# Fitting a minibinder to the loops of a NUDIX domain protein

A surface rich in loops poses a mixed chemical problem. Exposed backbone and charged side chains need polar partners or water, while the nonpolar groups between them need a complementary shape. Our target, a NUDIX domain-containing protein from the Terrabacteria group, presents such a surface to a helical minibinder of 93 residues.

Target sequence: MTDPRLAALLASCVPAGTTSVSWLDGAMPLSVAAYTSPAALPDDLITSIRCVTSVGDRVLLCTNAGGSHPWPGGRREAGETHAQTAVREVHEETGWRVDPASLRPLGWLHLRHQAPRRADEASPYPDFLQVVYHGVATSRDVAEDAPWEDVDNYELECRPVSLDEARARSRQLLAYLFLDLL

Starting binder sequence: SDVNLTPEQVKETKEEIEELIKEFEKMSVEAQMQIISELLKEFRGMTDDDYAKANFNEETNYAEVLRALVGKVANNKLLRLKNAFIALLKKYG

Modelled complex:
């Protein structure tokens, strides 16, 4: 059931927004709540780090099969700090290098499974968390407009755009709510 | 098989695809999702990885996804992409 540490935290928080998504072609229905302020989270429930990435006065906007989002990122690897995950994932997906000293938490996502546990479920069940950071990228391994190959072929395009464009286009998992915190 | 295109032919083919996107934008979200799924399967190879599976929803701007796909696909596959897209527009239209 819900981890008591998380249950206590949720009782004291009001989400900025909620939505529903369904991953794995519908096999993984999830409720999602976005919290636009940092909190002390149970670390073992945090599966992924997302990083809203600034390039000067612009932000990276990435596009995948599920639409556009401003927060390249991914699953934590064993032994990584949040900063290590953020820097690695942004670089792998976009070629941009985030200054780890610039990383600041913006908030978090609470994801909750709406279906019985799958035999191959790797995430904490029924609840898992993703943390949303803001970071500043200071360089890229290739020219800003040059192609970049995401090693997992997930992100089709990632490029800096104005904050207004990023806010208008960032619909994935309520991402636009975090752009108001920059 | 795939056809090598000159830079001008690449530009022309992408412009033709952009005109077809106007028809795509008029379709139901369900039809758009089916077309995107089939094109990604053919041209990018969908994976079983959790992160490779898209979160398809009604708020997604699927024309943006299609444009990103066109920009990612190798130039010698663009005619095949256009023809597949035309066929899918007819199938779901």
């Amino acid at each position: 059931m819900t981890d008591p540490r998380l249950a206590a935290l949720l009782a004291s928080c009001v989400p900025a927004g909620t939505t529903s998504v369904s991953w794995l072609d519908g096999a993984m229905p999830l409720s999602v709540a976005a919290y636009t302020s940092p909190a002390a989270l149970p670390d073992d429930l945090i599966t992924s780090i997302r990083c809203v990435t600034s390039v000067g006065d612009r932000v990276l906007l990435c596009t995948n099969a599920g639409g556009s989002h401003p927060w390249p990122g991914g699953r934590r690897e064993a032994g990584e700090t949040h900063a290590q995950t953020a820097v690695r994932e942004v670089h792998e997906e976009t070629g941009w290098r985030v200054d780890p000293a610039s990383l600041r938490p913006l908030g978090w996502l609470h994801l909750r499974h709406q279906a019985p546990r799958r035999a191959d479920e790797a995430s904490p069940y029924p609840d898992f968390l993703q943390v949303v950071y803001h970071g500043v990228a200071t360089s890229r391994d290739v020219a800003e407009d040059a192609p970049w190959e995401d090693v997992d072929n997930y992100e089709l395009e990632c490029r800096p755009v104005s904050l207004d464009e990023a806010r208008a286009r960032s619909r994935q998992l309520l991402a636009y709510l975090f752009l108001d915190l920059l | 098989s795939d056809v090598n295109l000159t830079p001008e032919q690449v530009k022309e083919t992408k412009e033709e695809i952009e005109e077809l996107i106007k028809e795509f934008e008029k379709m139901s979200v369900e039809a758009q999702m089916q077309i995107i799924s089939e094109l990604l399967k053919e041209f990018r190879g969908m994976t079983d990885d959790d992160y490779a599976k898209a979160n398809f929803n009604e708020e997604t701007n699927y024309a943006e996804v299609l444009r990103a796909l066109v920009g990612k696909v190798a130039n010698n596959k663009l005619l095949r992409l256009k023809n597949a897209f035309i066929a899918l527009l007819k199938k779901y239209g």

All structures and binding changes described here are computational predictions, not experimental observations. Each candidate is made from the best design so far, called the template, and compared with it. Replacements always refer to the binder.

## Y51R, N55G, L69P and K72Q

Against the target, this candidate is predicted to perform far worse than the template, which is the starting design. In the template, binder Asn55 rests against target Val21 and Trp23, while binder Lys72 hydrogen-bonds to the backbone of target Trp148 and forms a salt bridge with Glu149. Binder Leu69 only grazes target Leu156, and binder Tyr51 has no steady contact.

The candidate cannot be placed reliably on the target. Glycine removes a packing side chain, glutamine removes a charge, and proline may disrupt helix 4, but their effects cannot be separated.

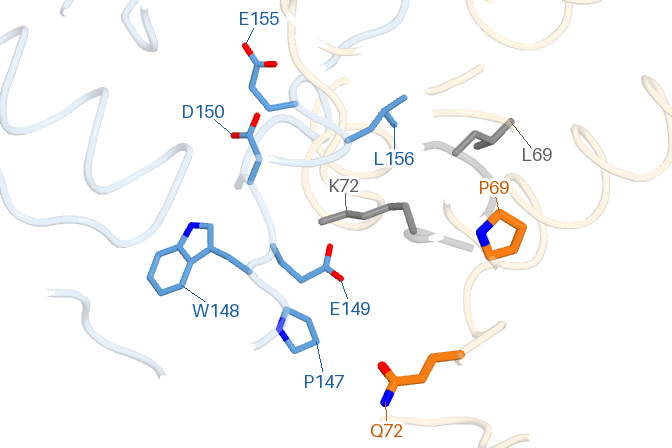
K72Q and L69P laid onto the earlier design's pose near target Trp148, Glu149 and Leu156, with old side chains gray, new ones orange and target residues blue. Here and below, any dashes link polar atoms that lie close in one sampled model; some don't hold up in repeat predictions, and the text doesn't count them.

## V65L

Predicted affinity following V65L falls sharply relative to the template. Binder Val65, in helix 4, sits against target Ala65, and with leucine no dependable binding arrangement emerges. Both side chains are hydrophobic, so shape is the likely problem: leucine reaches farther and may not fit so close to the target loop.

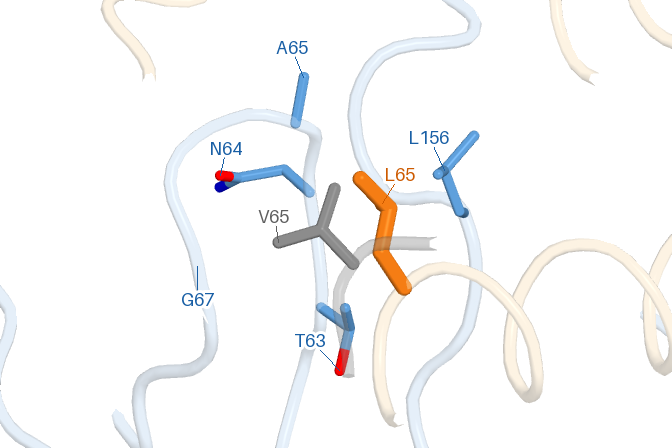
V65L beside target Thr63, Asn64, Ala65 and Leu156.

## K53L

The K53L candidate is modelled as a looser binder than the template. Binder Lys53, in helix 3, lies against target Leu24, whereas the candidate's placement is uncertain. Leucine might seem a natural partner for another leucine, but lysine also offers a hydrocarbon stretch, with a tip that is comfortable in water. That combination may suit this position better.

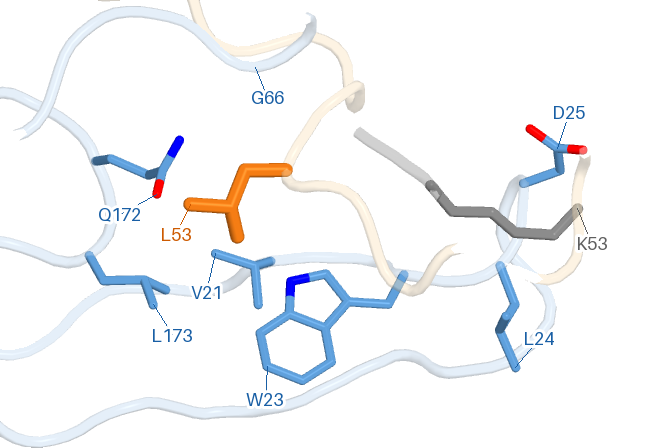
K53L laid onto the earlier design's pose near target Trp23, Leu24 and Asp25.

## F56M

The F56M candidate is predicted to outperform the template. In a binder loop, Phe56 scarcely reaches target Ala65, whereas Met56 packs against it. A flexible side chain probably settles around the alanine methyl group more easily than a rigid ring does. F56M is carried forward.

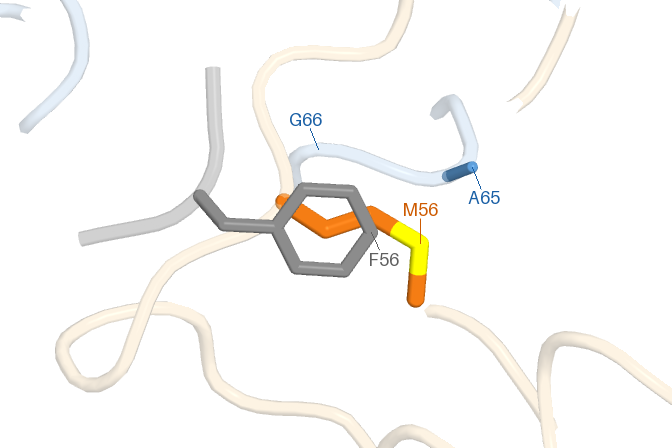
F56M beside target Ala65 and Gly66.

## E64S

With the new template as reference, computed affinity drops steeply following E64S. Binder Glu64, in helix 4, hydrogen-bonds to target Ser68 and lies along target Arg169, forming a salt bridge with it. The serine candidate has no trustworthy bound structure. Serine is polar, but it presumably lacks the reach and negative charge that these partners call for.

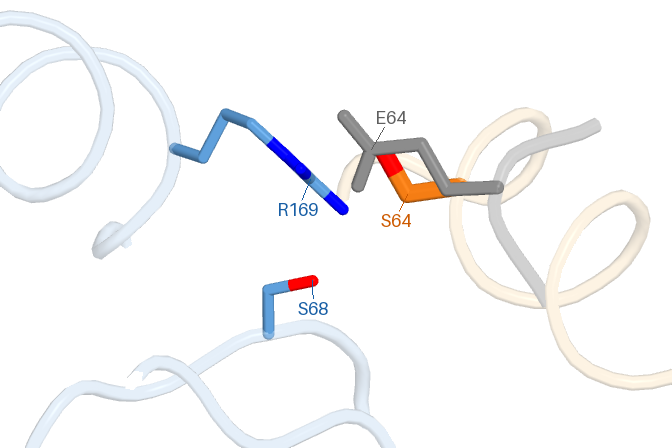
E64S with target Ser68 and Arg169.

## S37K

The S37K candidate is expected to bind more tightly than the template. Neither serine nor lysine at this helix 2 position makes steady contact with the target, so the contacts do not explain the gain. Lysine's greater helix preference or a longer-range charge effect may contribute. S37K joins F56M in the template.

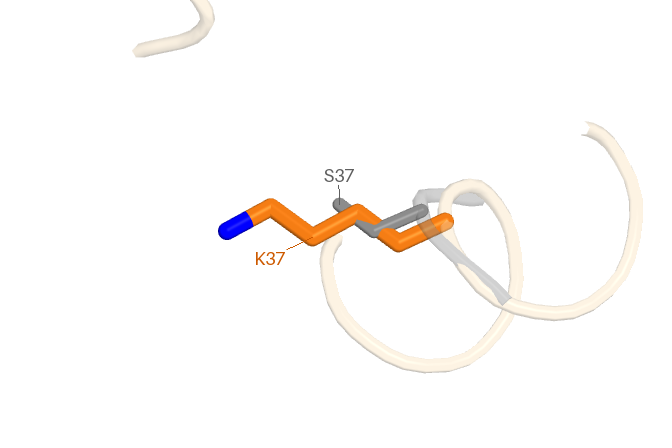
S37K, with no target residue close enough to be drawn.

## R44L

Against the target, the R44L candidate is predicted to perform on par with the template. Binder Arg44, in helix 2, forms a salt bridge with target Glu149 and hydrogen-bonds to target Asn153 through both backbone and side chain. Leucine merely brushes target Leu156, and binder Lys72 also loses its bond to the backbone of target Trp148.

Polar contacts compete with water, which may be why these bring little net benefit. The template keeps Arg44.

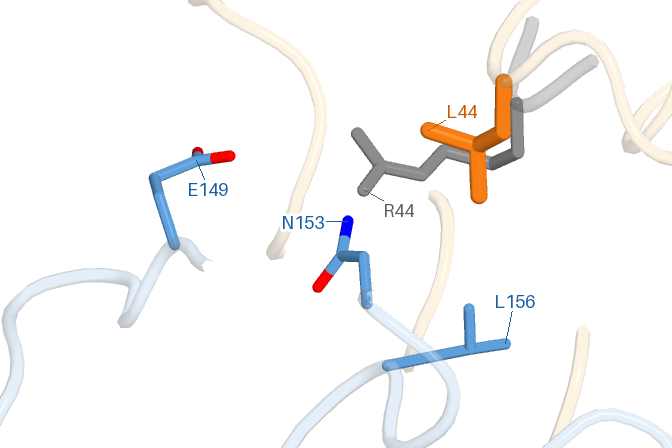
R44L near target Glu149, Asn153 and Leu156.

## L40F

Modelled affinity following L40F decreases greatly from that of the template. Binder Leu40, in helix 2, contacts target Ala65 and Leu156, and phenylalanine keeps those partners. The differences lie elsewhere: binder Met46 gains contact with target Ala65 as binder Met56 loses it, and binder Val65 leaves target Asn64. The larger ring appears to disturb the surrounding packing.

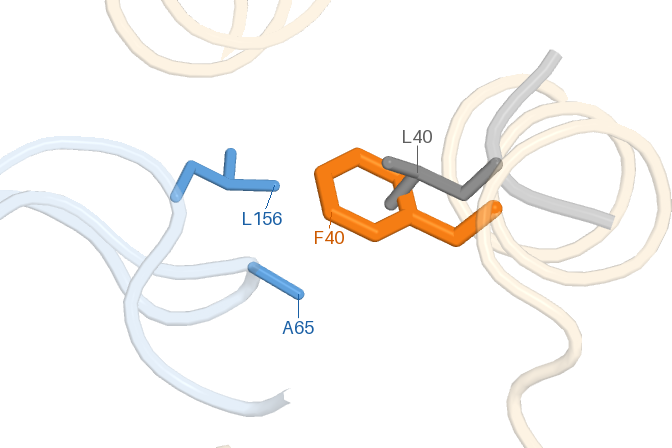
L40F beside target Ala65 and Leu156.

## Y51L, A54F, T60V and N76K

This candidate is predicted to be a tighter binder than the template. In the binder loop, Ala54 touches only target Ala65, while Phe54 spreads across target Asn64, Ala65 and Tyr154. Binder Val60 still rests on target Gly66 but cannot make threonine's hydrogen bond to that backbone. Binder Asn55 also loses a hydrogen bond to the backbone of target Leu24. Binder positions 51 and 76 have no steady target contact before or after.

Broader nonpolar packing plausibly outweighs the lost bonds, although no single replacement can be credited. All four enter the template.

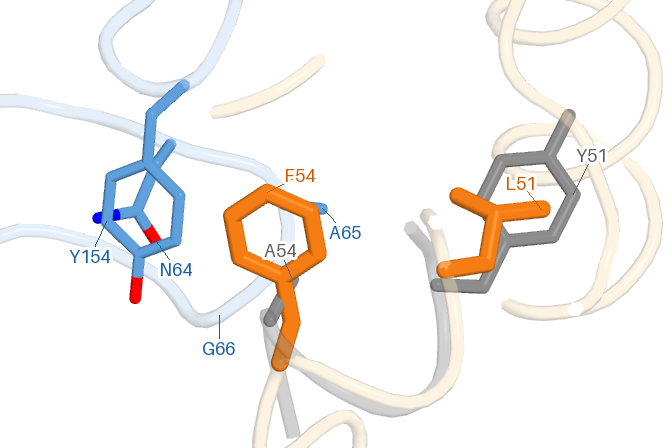
A54F and Y51L, with target Asn64, Ala65, Gly66 and Tyr154.

## F54K

Following F54K, predicted affinity decreases relative to the updated template. Binder Lys54 retains contact with target Ala65 and Tyr154 but gives up target Asn64. A broad ring probably covers this patch better than a narrow, charged chain. This supports Phe54 without proving that it caused the previous gain.

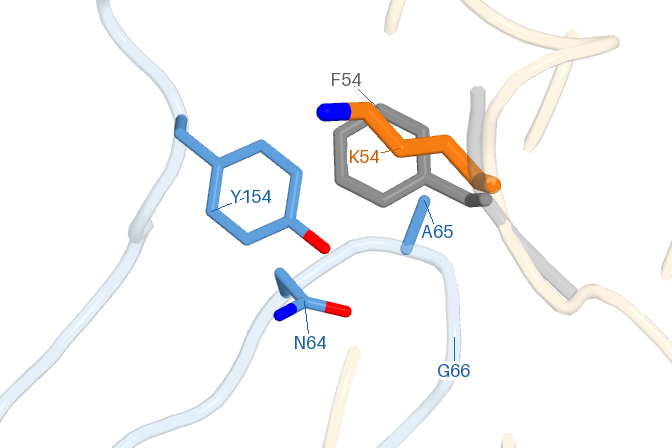
F54K near target Asn64, Ala65 and Tyr154.

## R44N

The R44N candidate is expected to bind about as tightly as the template. Binder Asn44 keeps hydrogen bonds to target Asn153, now including that residue's backbone, and meets target Leu156. Binder Met46 and Asp50 also engage target Tyr154. In exchange, target Glu149 loses its salt bridges to binder positions 44 and 72, and binder Lys72 no longer bonds to target Trp148.

As with leucine, the result suggests that position 44 tolerates varied chemistry. Arg44 stays.

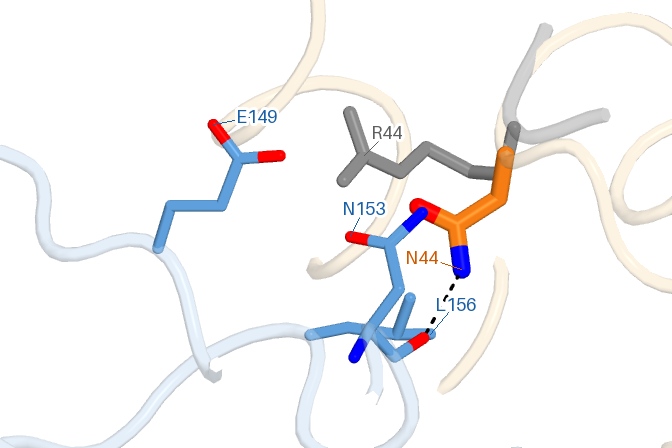
R44N with target Glu149, Asn153 and Leu156.

## L40I

The L40I candidate roughly matches the template in predicted performance. Isoleucine keeps contact with target Ala65 but not Leu156. Binder Arg44 loses its backbone bond to target Asn153 and binder Val65 parts from target Asn64, while binder Met46 and Asp50 pick up target Tyr154.

Set beside L40F, this suggests that size matters more here than branching. The template retains Leu40.

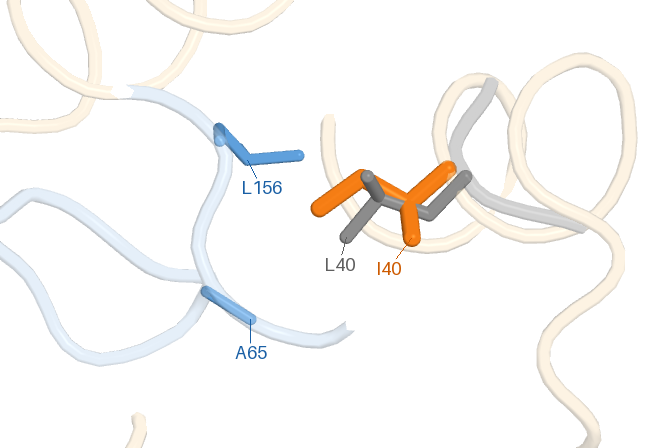
L40I beside target Ala65 and Leu156.

## V60Y

Computed affinity following V60Y falls far below that of the template. Tyrosine, like valine, contacts target Gly66, and binder Lys37 even gains a salt bridge with target Asp25, so the contacts leave the loss unexplained. One possibility is that compact threonine and valine fit against the glycine backbone, whereas tyrosine crowds it.

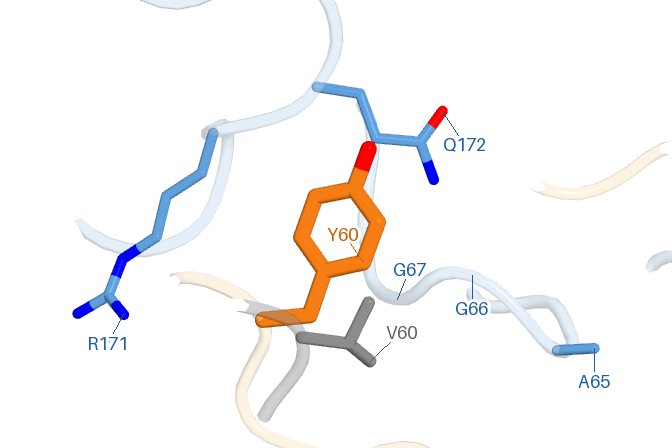
V60Y near target Gly66, Gly67, Arg171 and Gln172.

## E16K

The E16K candidate is modelled as binding on par with the template. Binder position 16, in helix 1, has no steady target contact with either side chain. The charge reversal is probably too remote to matter, and it is not kept.

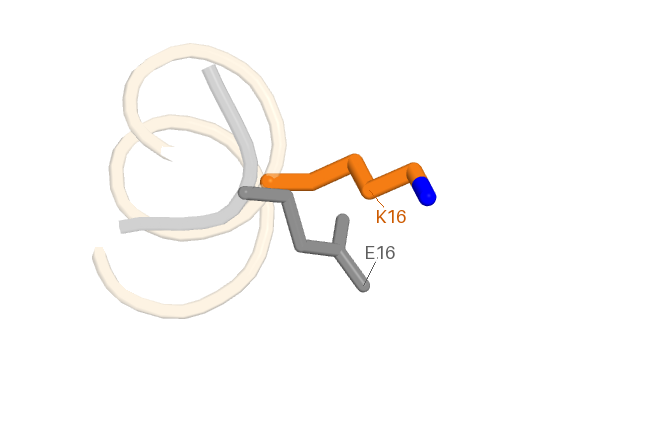
E16K, with no target residue near enough to be shown.

## N61D

Against the target, the N61D candidate is predicted to perform much like the template. Although this loop position adjoins binder Val60, neither asparagine nor aspartate engages the target steadily. Being next to an interface residue in sequence need not make a position sensitive. Asn61 remains.

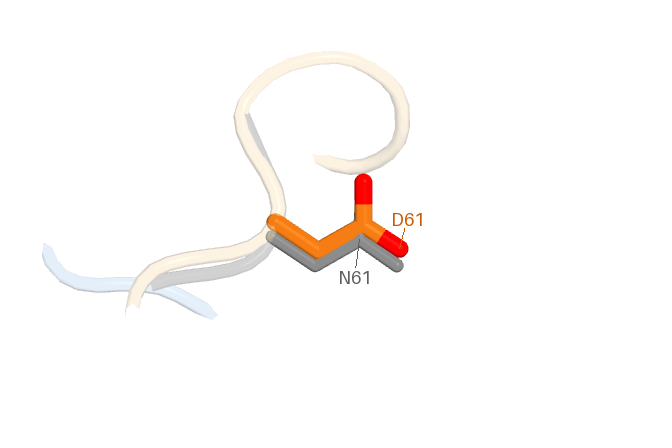
N61D, with no target residue close enough to appear.

## The final design and what the target asks of a binder

The best design carries S37K, Y51L, A54F, F56M, T60V and N76K. It is predicted to bind far better than the starting design, and its interface is modelled with confidence.

Final binder sequence: SDVNLTPEQVKETKEEIEELIKEFEKMSVEAQMQIIKELLKEFRGMTDDDLAKFNMNEEVNYAEVLRALVGKVANKKLLRLKNAFIALLKKYG

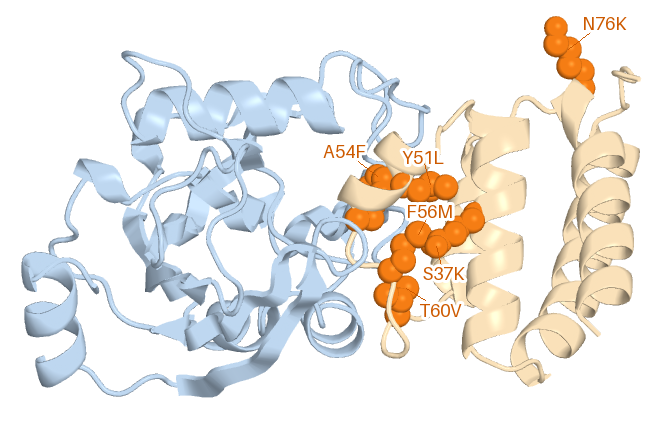
The whole final complex, with the target pale blue, the binder pale orange and side chains that differ from the start as orange spheres.

The predictions favor closely fitted nonpolar side chains around target Ala65, Gly66 and Leu156. On the binder, this means leucine or isoleucine at position 40, an aromatic ring at 54, flexible methionine at 56, and compact residues such as valine at 60 and 65. Binder Ala68 completes this patch, while binder Ala52 and Asn55 meet target Leu24 and Trp23, respectively, though none of these three is varied alone.

Among polar contacts, the predictions most clearly favor binder Glu64, whose long acidic side chain reaches target Ser68 and Arg169. Binder Lys72 engages target Trp148 and Glu149, but those bonds appear replaceable, and binder position 44 accepts arginine, leucine or asparagine. Lysine is preferred over serine at binder position 37 and over leucine at 53, for less certain reasons.

The predictions argue against extra bulk at binder positions 40, 60 and 65, lysine at 54, and a short neutral residue at 64. Proline in helix 4 is also suspect on general chemical grounds. A larger hydrophobic side chain seems useful only where this target leaves room for it.